Refining a minibinder against a DUF3846 protein

Near the C-terminus of the target, a DUF3846 domain-containing protein from Eubacteriales, a phenylalanine begins a run of three aromatic residues. The binder is an 80-residue miniprotein. All structures and outcomes here are computed, and none has been tested in the laboratory.

Target sequence: MKKETTIKVLMVEPGEHPKEVTLDNNLDALQKAVSIGCEDQGLIEIIGLEDGICLLCNEEGKLLQLEGNRRVGDDIITGVFYILGEDGDGELTSLPQEAMDRYKERFGEPKRYTQSEIDKAMVMRFFYG

Starting binder: QPPFPLTEKFLKFLYKQYKRIKDPNLSEKTRKKLLKQMEFLFKPNVEYLKKKLEKGEISEKEYVAFLVMKEVVEVVEKNQ

The two are predicted to dock like this:
Amino acid sequence: MKKETTIKVLMVEPGEHPKEVTLDNNLDALQKAVSIGCEDQGLIEIIGLEDGICLLCNEEGKLLQLEGNRRVGDDIITGVFYILGEDGDGELTSLPQEAMDRYKERFGEPKRYTQSEIDKAMVMRFFYG
Amino acid sequence: QPPFPLTEKFLKFLYKQYKRIKDPNLSEKTRKKLLKQMEFLFKPNVEYLKKKLEKGEISEKEYVAFLVMKEVVEVVEKNQ
């Protein structure tokens, strides 16, 4: 399948309402996108959400003590994250508009998390997950 | 405090982060931040596994993980 060179995705920042943005679809750009406010480019993490849809975030977000953003399943994602598409070959793609609208609704209400809540999620994810 | 289990997911994380803090291109500020958080996570397991080692009850997988975690804890303690 032909790789999209730019992708339209949903950007979710801590304390902010989600917004649609365009990212260059290469590793360096994706690493920069999850490293806003960081001294170094972080490592990316991709988490499957549902068929053809995934979440991109900073793999080191909790270790870097980035701000808590949203709960996703049993995890709390720290720092900025993006909702985007994924094809059957594992290539990242633009988020279809119907999914864009659904996830805007799902993540529309910013939440705040205590450091204690984030620490618990980190322990559960790294040690028990 | 009970030690956290050494799951395959945790061991994968441990070795990846150990490599990360050794990266010469990583800023010292970021390296120190990662090290401090890793030491917090590892210290209970280091204490627990040290006791298992003294009793001769440590598995090979536990021992390798213990050495990596112990190095991180010692690096943080030495720099205080």

The starting design cannot be placed on the target with confidence. Each mutant is built from the current lead, the best design up to that point, and compared with it. Changed residues always belong to the binder.

Mutant 1. Phe13 to Asn and Gln37 to Gly together are predicted to improve binding greatly. A credible complex appears, with Asn13 in the first helix lying against target Phe126 and hydrogen bonding to its backbone. Gly37, in the second helix, only grazes target Leu63, Gln65 and Met122. Removing its side chain may let the helix approach more closely, but the two effects cannot be separated. This becomes the current lead.

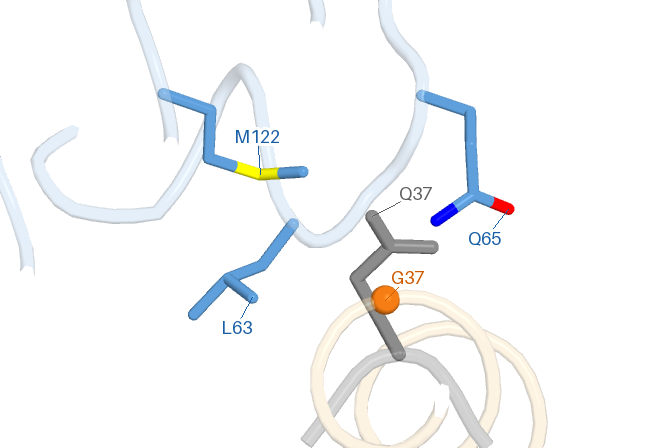
Gln37 to Gly near target Leu63, Gln65 and Met122, with old side chains gray, new ones orange and target residues blue. These views use one predicted model apiece and draw its polar contacts as dashes; the discussion ignores those that don't recur across predictions.

Mutant 2. With Arg20 to Met and Lys33 to Gly, the design ranks far lower and loses its defined binding mode. In the lead, Arg20 in the first helix touches target Leu43 and forms a salt bridge with Glu60. Lys33 in the second rests on target Leu64, while its backbone hydrogen bonds to Gln65. Methionine has no charge and glycine no side chain, so either loss could matter.

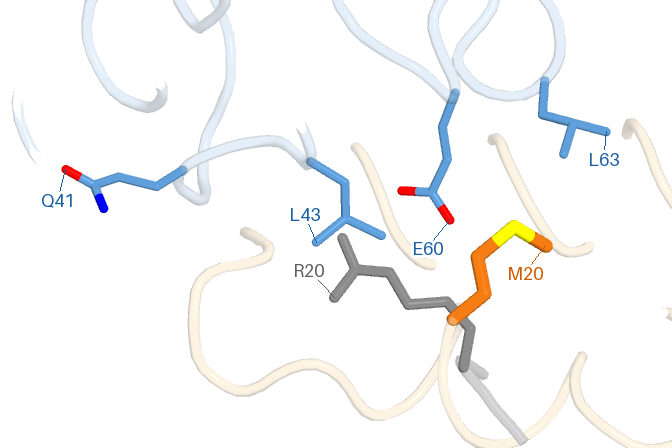
Arg20 to Met, overlaid on the earlier pose, with target Gln41, Leu43, Glu60 and Leu63.

Mutant 3. Asn13 to Pro, Lys36 to Leu and Leu41 to Phe are predicted to be very harmful as a set. No reliable placement remains. Binder Leu41, in the second helix, had nestled among target Met122, Val123, Phe126 and Phe127, whereas Lys36 only brushed Gln65. Proline may disrupt the first helix, and phenylalanine may crowd the hydrophobic patch.

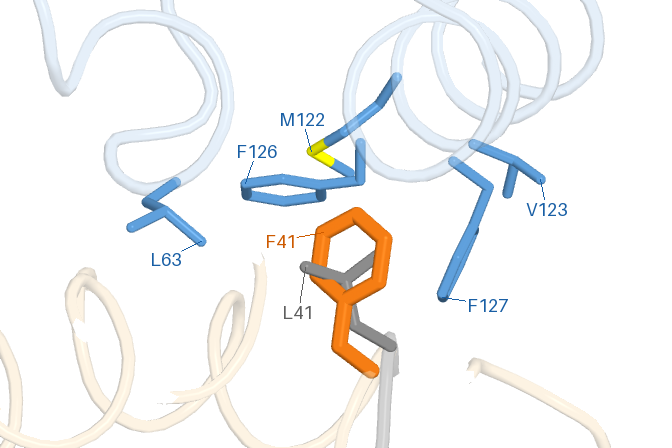
Leu41 to Phe among target Leu63, Met122, Val123, Phe126 and Phe127.

Mutant 4. Asn45 to Glu is predicted to be harmless, ranking about level with the lead. This second-helix position gives up a faint contact with target Phe127, while binder Phe4 picks up Tyr128. Position 45 seems peripheral, and the change is not kept.

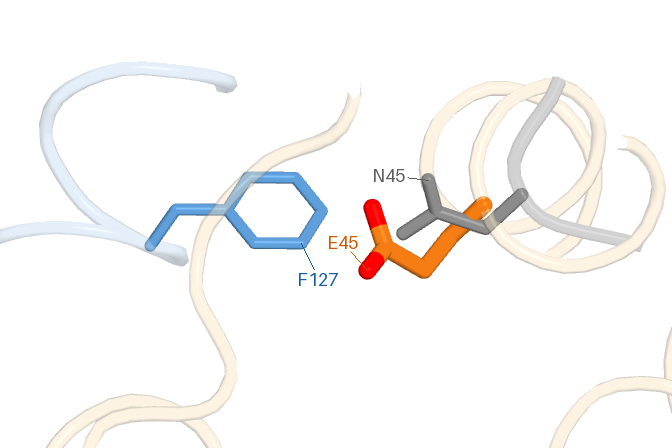
Asn45 to Glu near target Phe127.

Mutant 5. Phe4 to Tyr is predicted to improve binding. Either ring, carried on the N-terminal loop, lies against target Val123 and Phe127, so the contacts do not explain the gain. A hydroxyl may suit a partly exposed edge of the patch. Tyr4 joins the current lead.

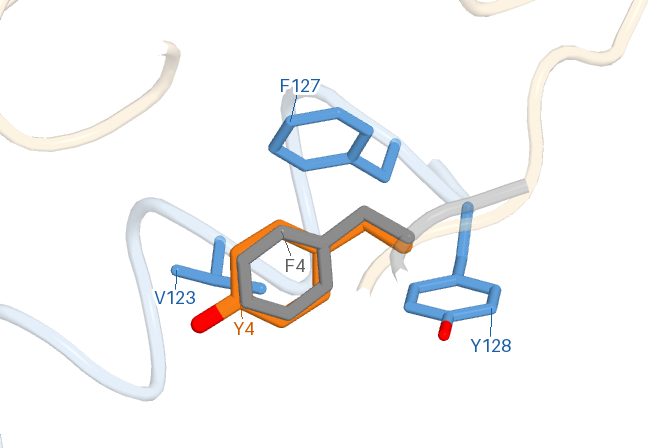
Phe4 to Tyr beside target Val123, Phe127 and Tyr128.

Mutant 6. After Leu26 to Ile and Thr30 to Lys, the modelled interface deteriorates sharply. Position 26, in the loop between the helices, loses its light touch on target Asp40. Early in the second helix, Thr30 had hydrogen bonded to Asp40; Lys30 instead leans on Asp40 and Leu64 and forms a salt bridge with Glu60. Binder Gln17 loses its own hydrogen bond to Glu60, suggesting that the new charge pair displaces existing interactions. The lead stands.

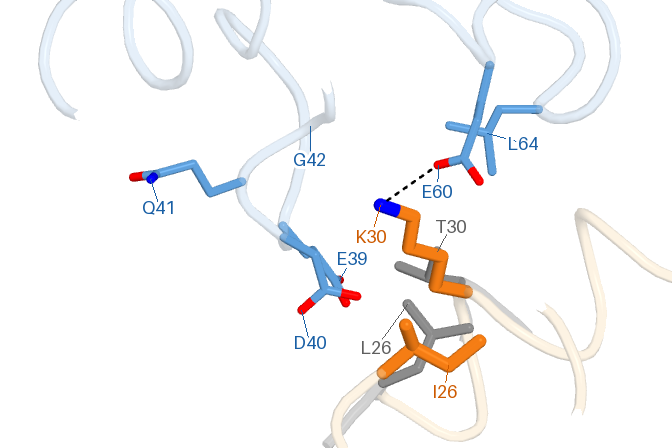
Thr30 to Lys and Leu26 to Ile, with target Glu39, Asp40, Gln41, Gly42, Glu60 and Leu64.

Mutant 7. Asn13 to Ala with Arg20 to Asp ranks far worse. The binder again has no dependable position. Alanine cannot supply the side-chain hydrogen bond to target Phe126, and aspartate would put a negative charge near target Glu60. Both mutants lacking Arg20 lose the pose, which points to its importance, although each carries a second change.

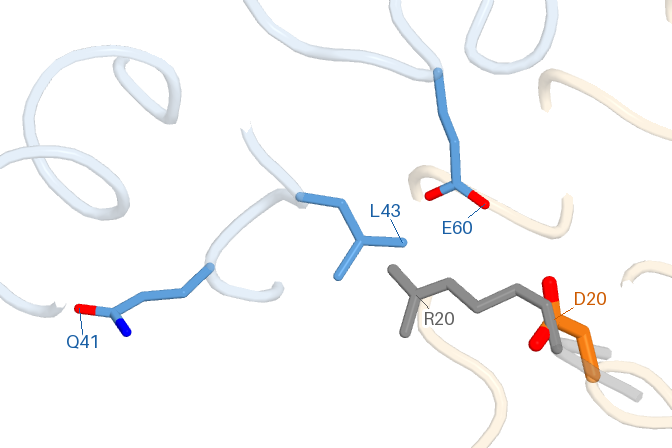
Arg20 to Asp, overlaid on the earlier pose, with target Gln41, Leu43 and Glu60.

Mutant 8. Asn13 to Phe, a return to the starting residue, leaves the ranking essentially unchanged. The ring trades the hydrogen bond for packing against target Leu63 and Phe126. Binder Ser27 gains Glu39, but Phe10 and Phe42 lose Phe126, and Leu41 loses Val123. The hydrogen bond is thus dispensable here, hinting that Gly37 mattered more in the first mutant. Asn13 stays.

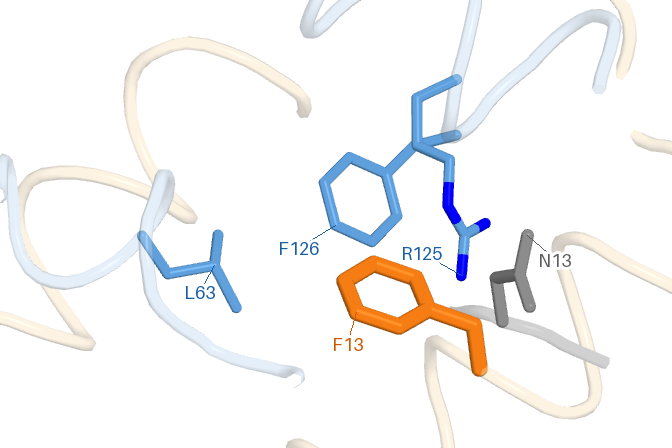
Asn13 to Phe with target Leu63, Arg125 and Phe126.

Mutant 9. Tyr4 to Arg and Leu41 to Phe are predicted to impair binding severely. Arg4 still reaches target Val123 and Phe127, but Phe41 leaves Phe126 and Phe127 for Asp119, keeping Met122 and Val123. Binder Lys33 loses Leu64 and Phe40 loses Met122, while Thr7 gains a hydrogen bond to the Phe127 backbone and Met38 settles against Leu63. The larger ring plausibly shifts the second helix. Neither change is kept.

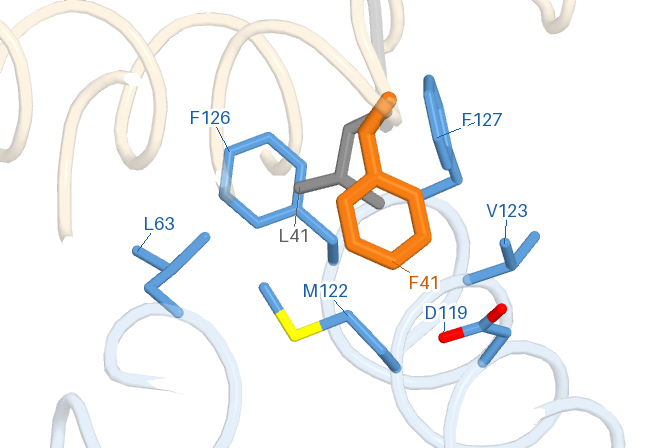
Leu41 to Phe with target Leu63, Asp119, Met122, Val123, Phe126 and Phe127.

Mutant 10. Lys33 to Tyr ranks lower than the lead. Tyrosine still covers target Leu64, and binder Ser27 gains Glu39, but the backbone hydrogen bond from position 33 to Gln65 disappears. A rigid ring may hold the main chain less favorably than flexible lysine, which is retained.

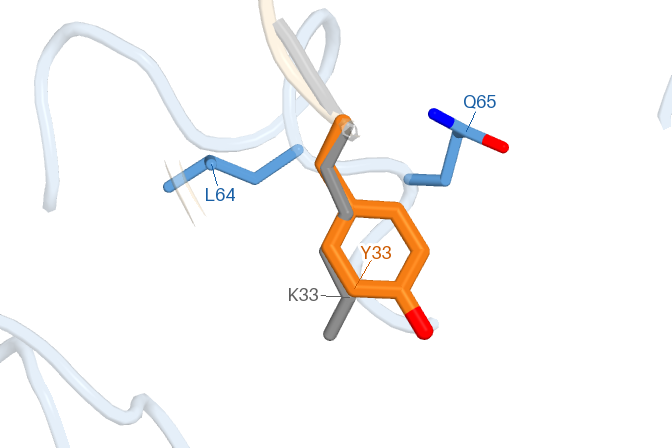
Lys33 to Tyr beside target Leu64 and Gln65.

Mutant 11. Met38 to Ile is predicted to be very harmful. Both residues only skim target Leu63, so direct contact explains little, although binder Gln17 loses its hydrogen bond to Glu60. Isoleucine branches close to the backbone and may disturb how the second helix sits against the first. Met38 remains.

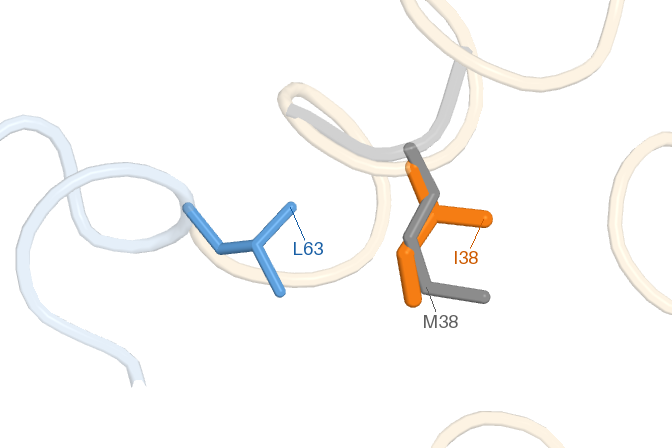
Met38 to Ile near target Leu63.

Mutant 12. Combining Phe10 to Met, Ser27 to Val and Leu41 to Met makes the design rank far worse. Met10, in the first helix, still meets target Phe126 and Phe127, and Met41 keeps all of leucine's partners. In the connecting loop, Val27 touches target Asp40 and preserves the backbone hydrogen bond, but lacks serine's side-chain bond. Binder Lys29 gains a salt bridge with Glu39. The missing hydroxyl or a looser methionine fit could be responsible, and the set is dropped.

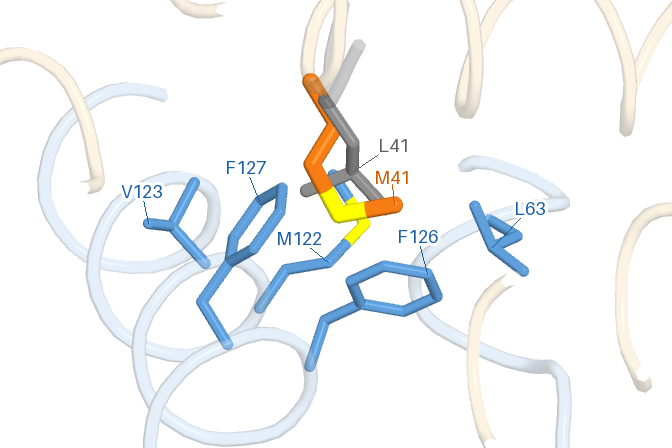
Leu41 to Met among target Leu63, Met122, Val123, Phe126 and Phe127.

Mutant 13. With Leu11 to Tyr, Gln17 to His and Lys19 to Gly, all in the first helix, the modelled interface improves. Gln17 had hydrogen bonded to target Glu60 and touched Leu63; His17 lies against both without that bond. Positions 11 and 19 have no lasting target contact before or after. Binder Pro5 gains Phe127, Ser27 gains Glu39, and Arg20 adds a hydrogen bond to the Gln41 backbone. The binder may be seated better overall, and all three changes enter the current lead.

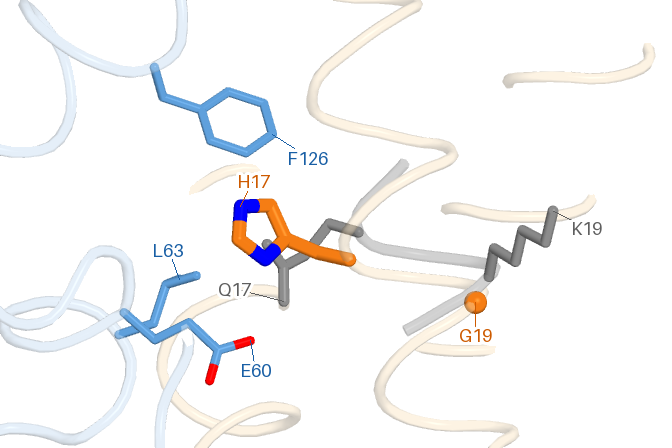
Gln17 to His and Lys19 to Gly, with target Glu60, Leu63 and Phe126.

Mutant 14. Tyr4 to Arg with Gly37 to Gln is predicted to impair binding. Arg4 keeps target Val123 and Phe127, Gln37 presses on Leu63, Gln65 and Met122, and binder His17 gains Phe126 and a hydrogen bond to Glu60. However, Thr30 loses packing against Asp40, Lys33 its backbone bond to Gln65, and Phe40 its contact with Val123. Glutamine may prop the second helix away, though Arg4 could share the cost. The lead is unchanged.

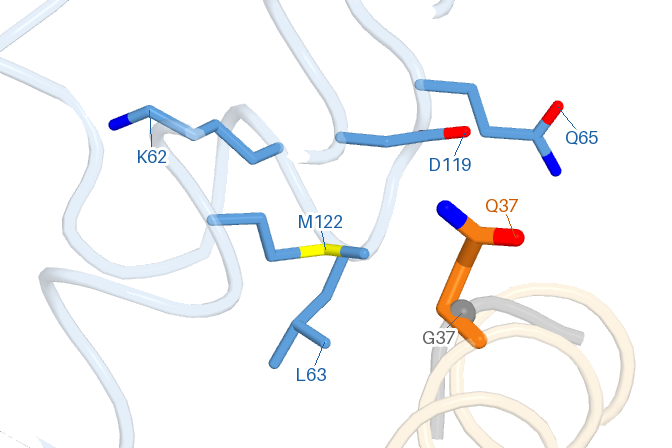
Gly37 to Gln with target Lys62, Leu63, Gln65, Asp119 and Met122.

Mutant 15. Leu34 to Ile and Leu41 to Asn rank far lower together. In the second helix, Leu34 had spanned target Glu60, Leu63 and Leu64, but isoleucine reaches only Leu64. Asn41 keeps Phe126 and Phe127 and lets go of Met122 and Val123. Earlier branching and a polar amide both appear to cover these largely hydrophobic surfaces poorly, and the leucines stay.

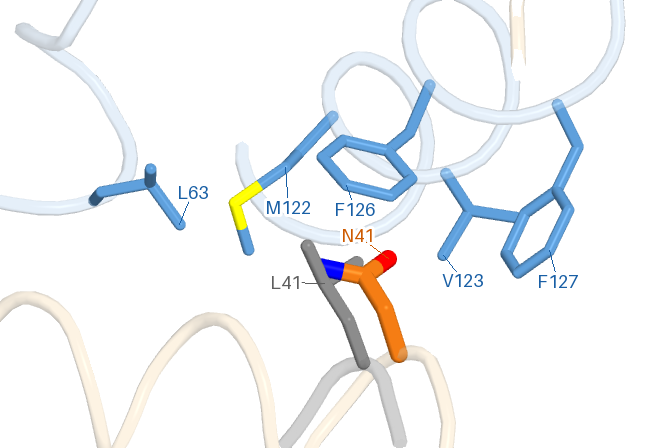
Leu41 to Asn among target Leu63, Met122, Val123, Phe126 and Phe127.

Mutant 16. Pro5 to Tyr and Phe10 to Leu are predicted to impair binding strongly. In the N-terminal loop, Tyr5 holds target Tyr128 but loses Phe127, while Leu10 still touches Phe126 and Phe127. Binder Phe40 loses Val123, although His17 gains a hydrogen bond to Glu60 and Met38 gains packing against Leu63. Proline's rigidity or phenylalanine's broad ring may be needed against the target's aromatics. Both changes are discarded.

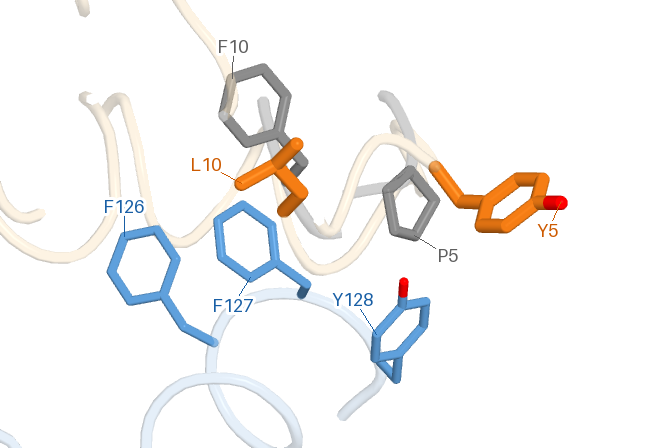
Phe10 to Leu and Pro5 to Tyr, with target Phe126, Phe127 and Tyr128.

The best design is mutant 13, which ranks far above the start and has a confidently predicted interface. It carries Tyr4, Tyr11, Asn13, His17, Gly19 and Gly37.

Final binder: QPPYPLTEKFYKNLYKHYGRIKDPNLSEKTRKKLLKGMEFLFKPNVEYLKKKLEKGEISEKEYVAFLVMKEVVEVVEKNQ

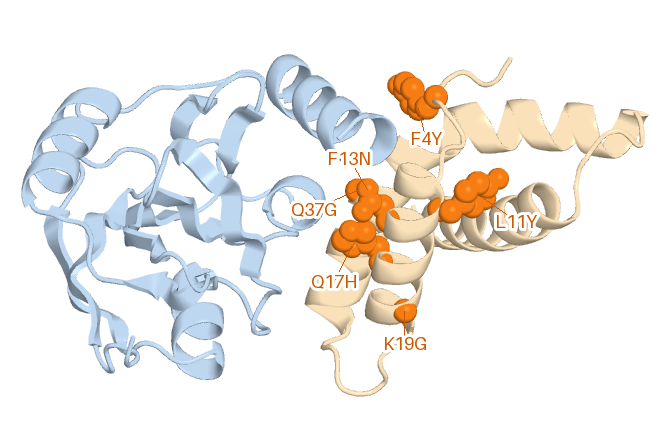
The final complex, with the target pale blue, the binder pale orange and side chains that differ from the start as orange spheres.

The predictions favor hydrophobic cover for the target's C-terminal helix, from Met122 to Tyr128. Binder Leu41 sits centrally, supported by Tyr4, Pro5, Phe10, Phe40 and Phe42. Position 13 accepts either asparagine or phenylalanine against target Phe126. Target Leu63 and Leu64 are covered by Leu34, with His17 and Lys33 alongside, and glycine seems to leave useful room at position 37.

On the target's acidic loops, the favored design pairs binder Lys16 with Glu59 and Arg20 with Glu60, and offers the small hydroxyl side chains of Ser27 and Thr30 to Asp40.

The clearest changes to avoid are isoleucine at binder position 38 and tyrosine at 33, each predicted to be harmful alone. Every mutant replacing Phe10, Arg20 or Leu41 also ranks far lower, though always with other changes present. A new salt bridge or added contact is no assurance of better predicted binding when established contacts are lost with it.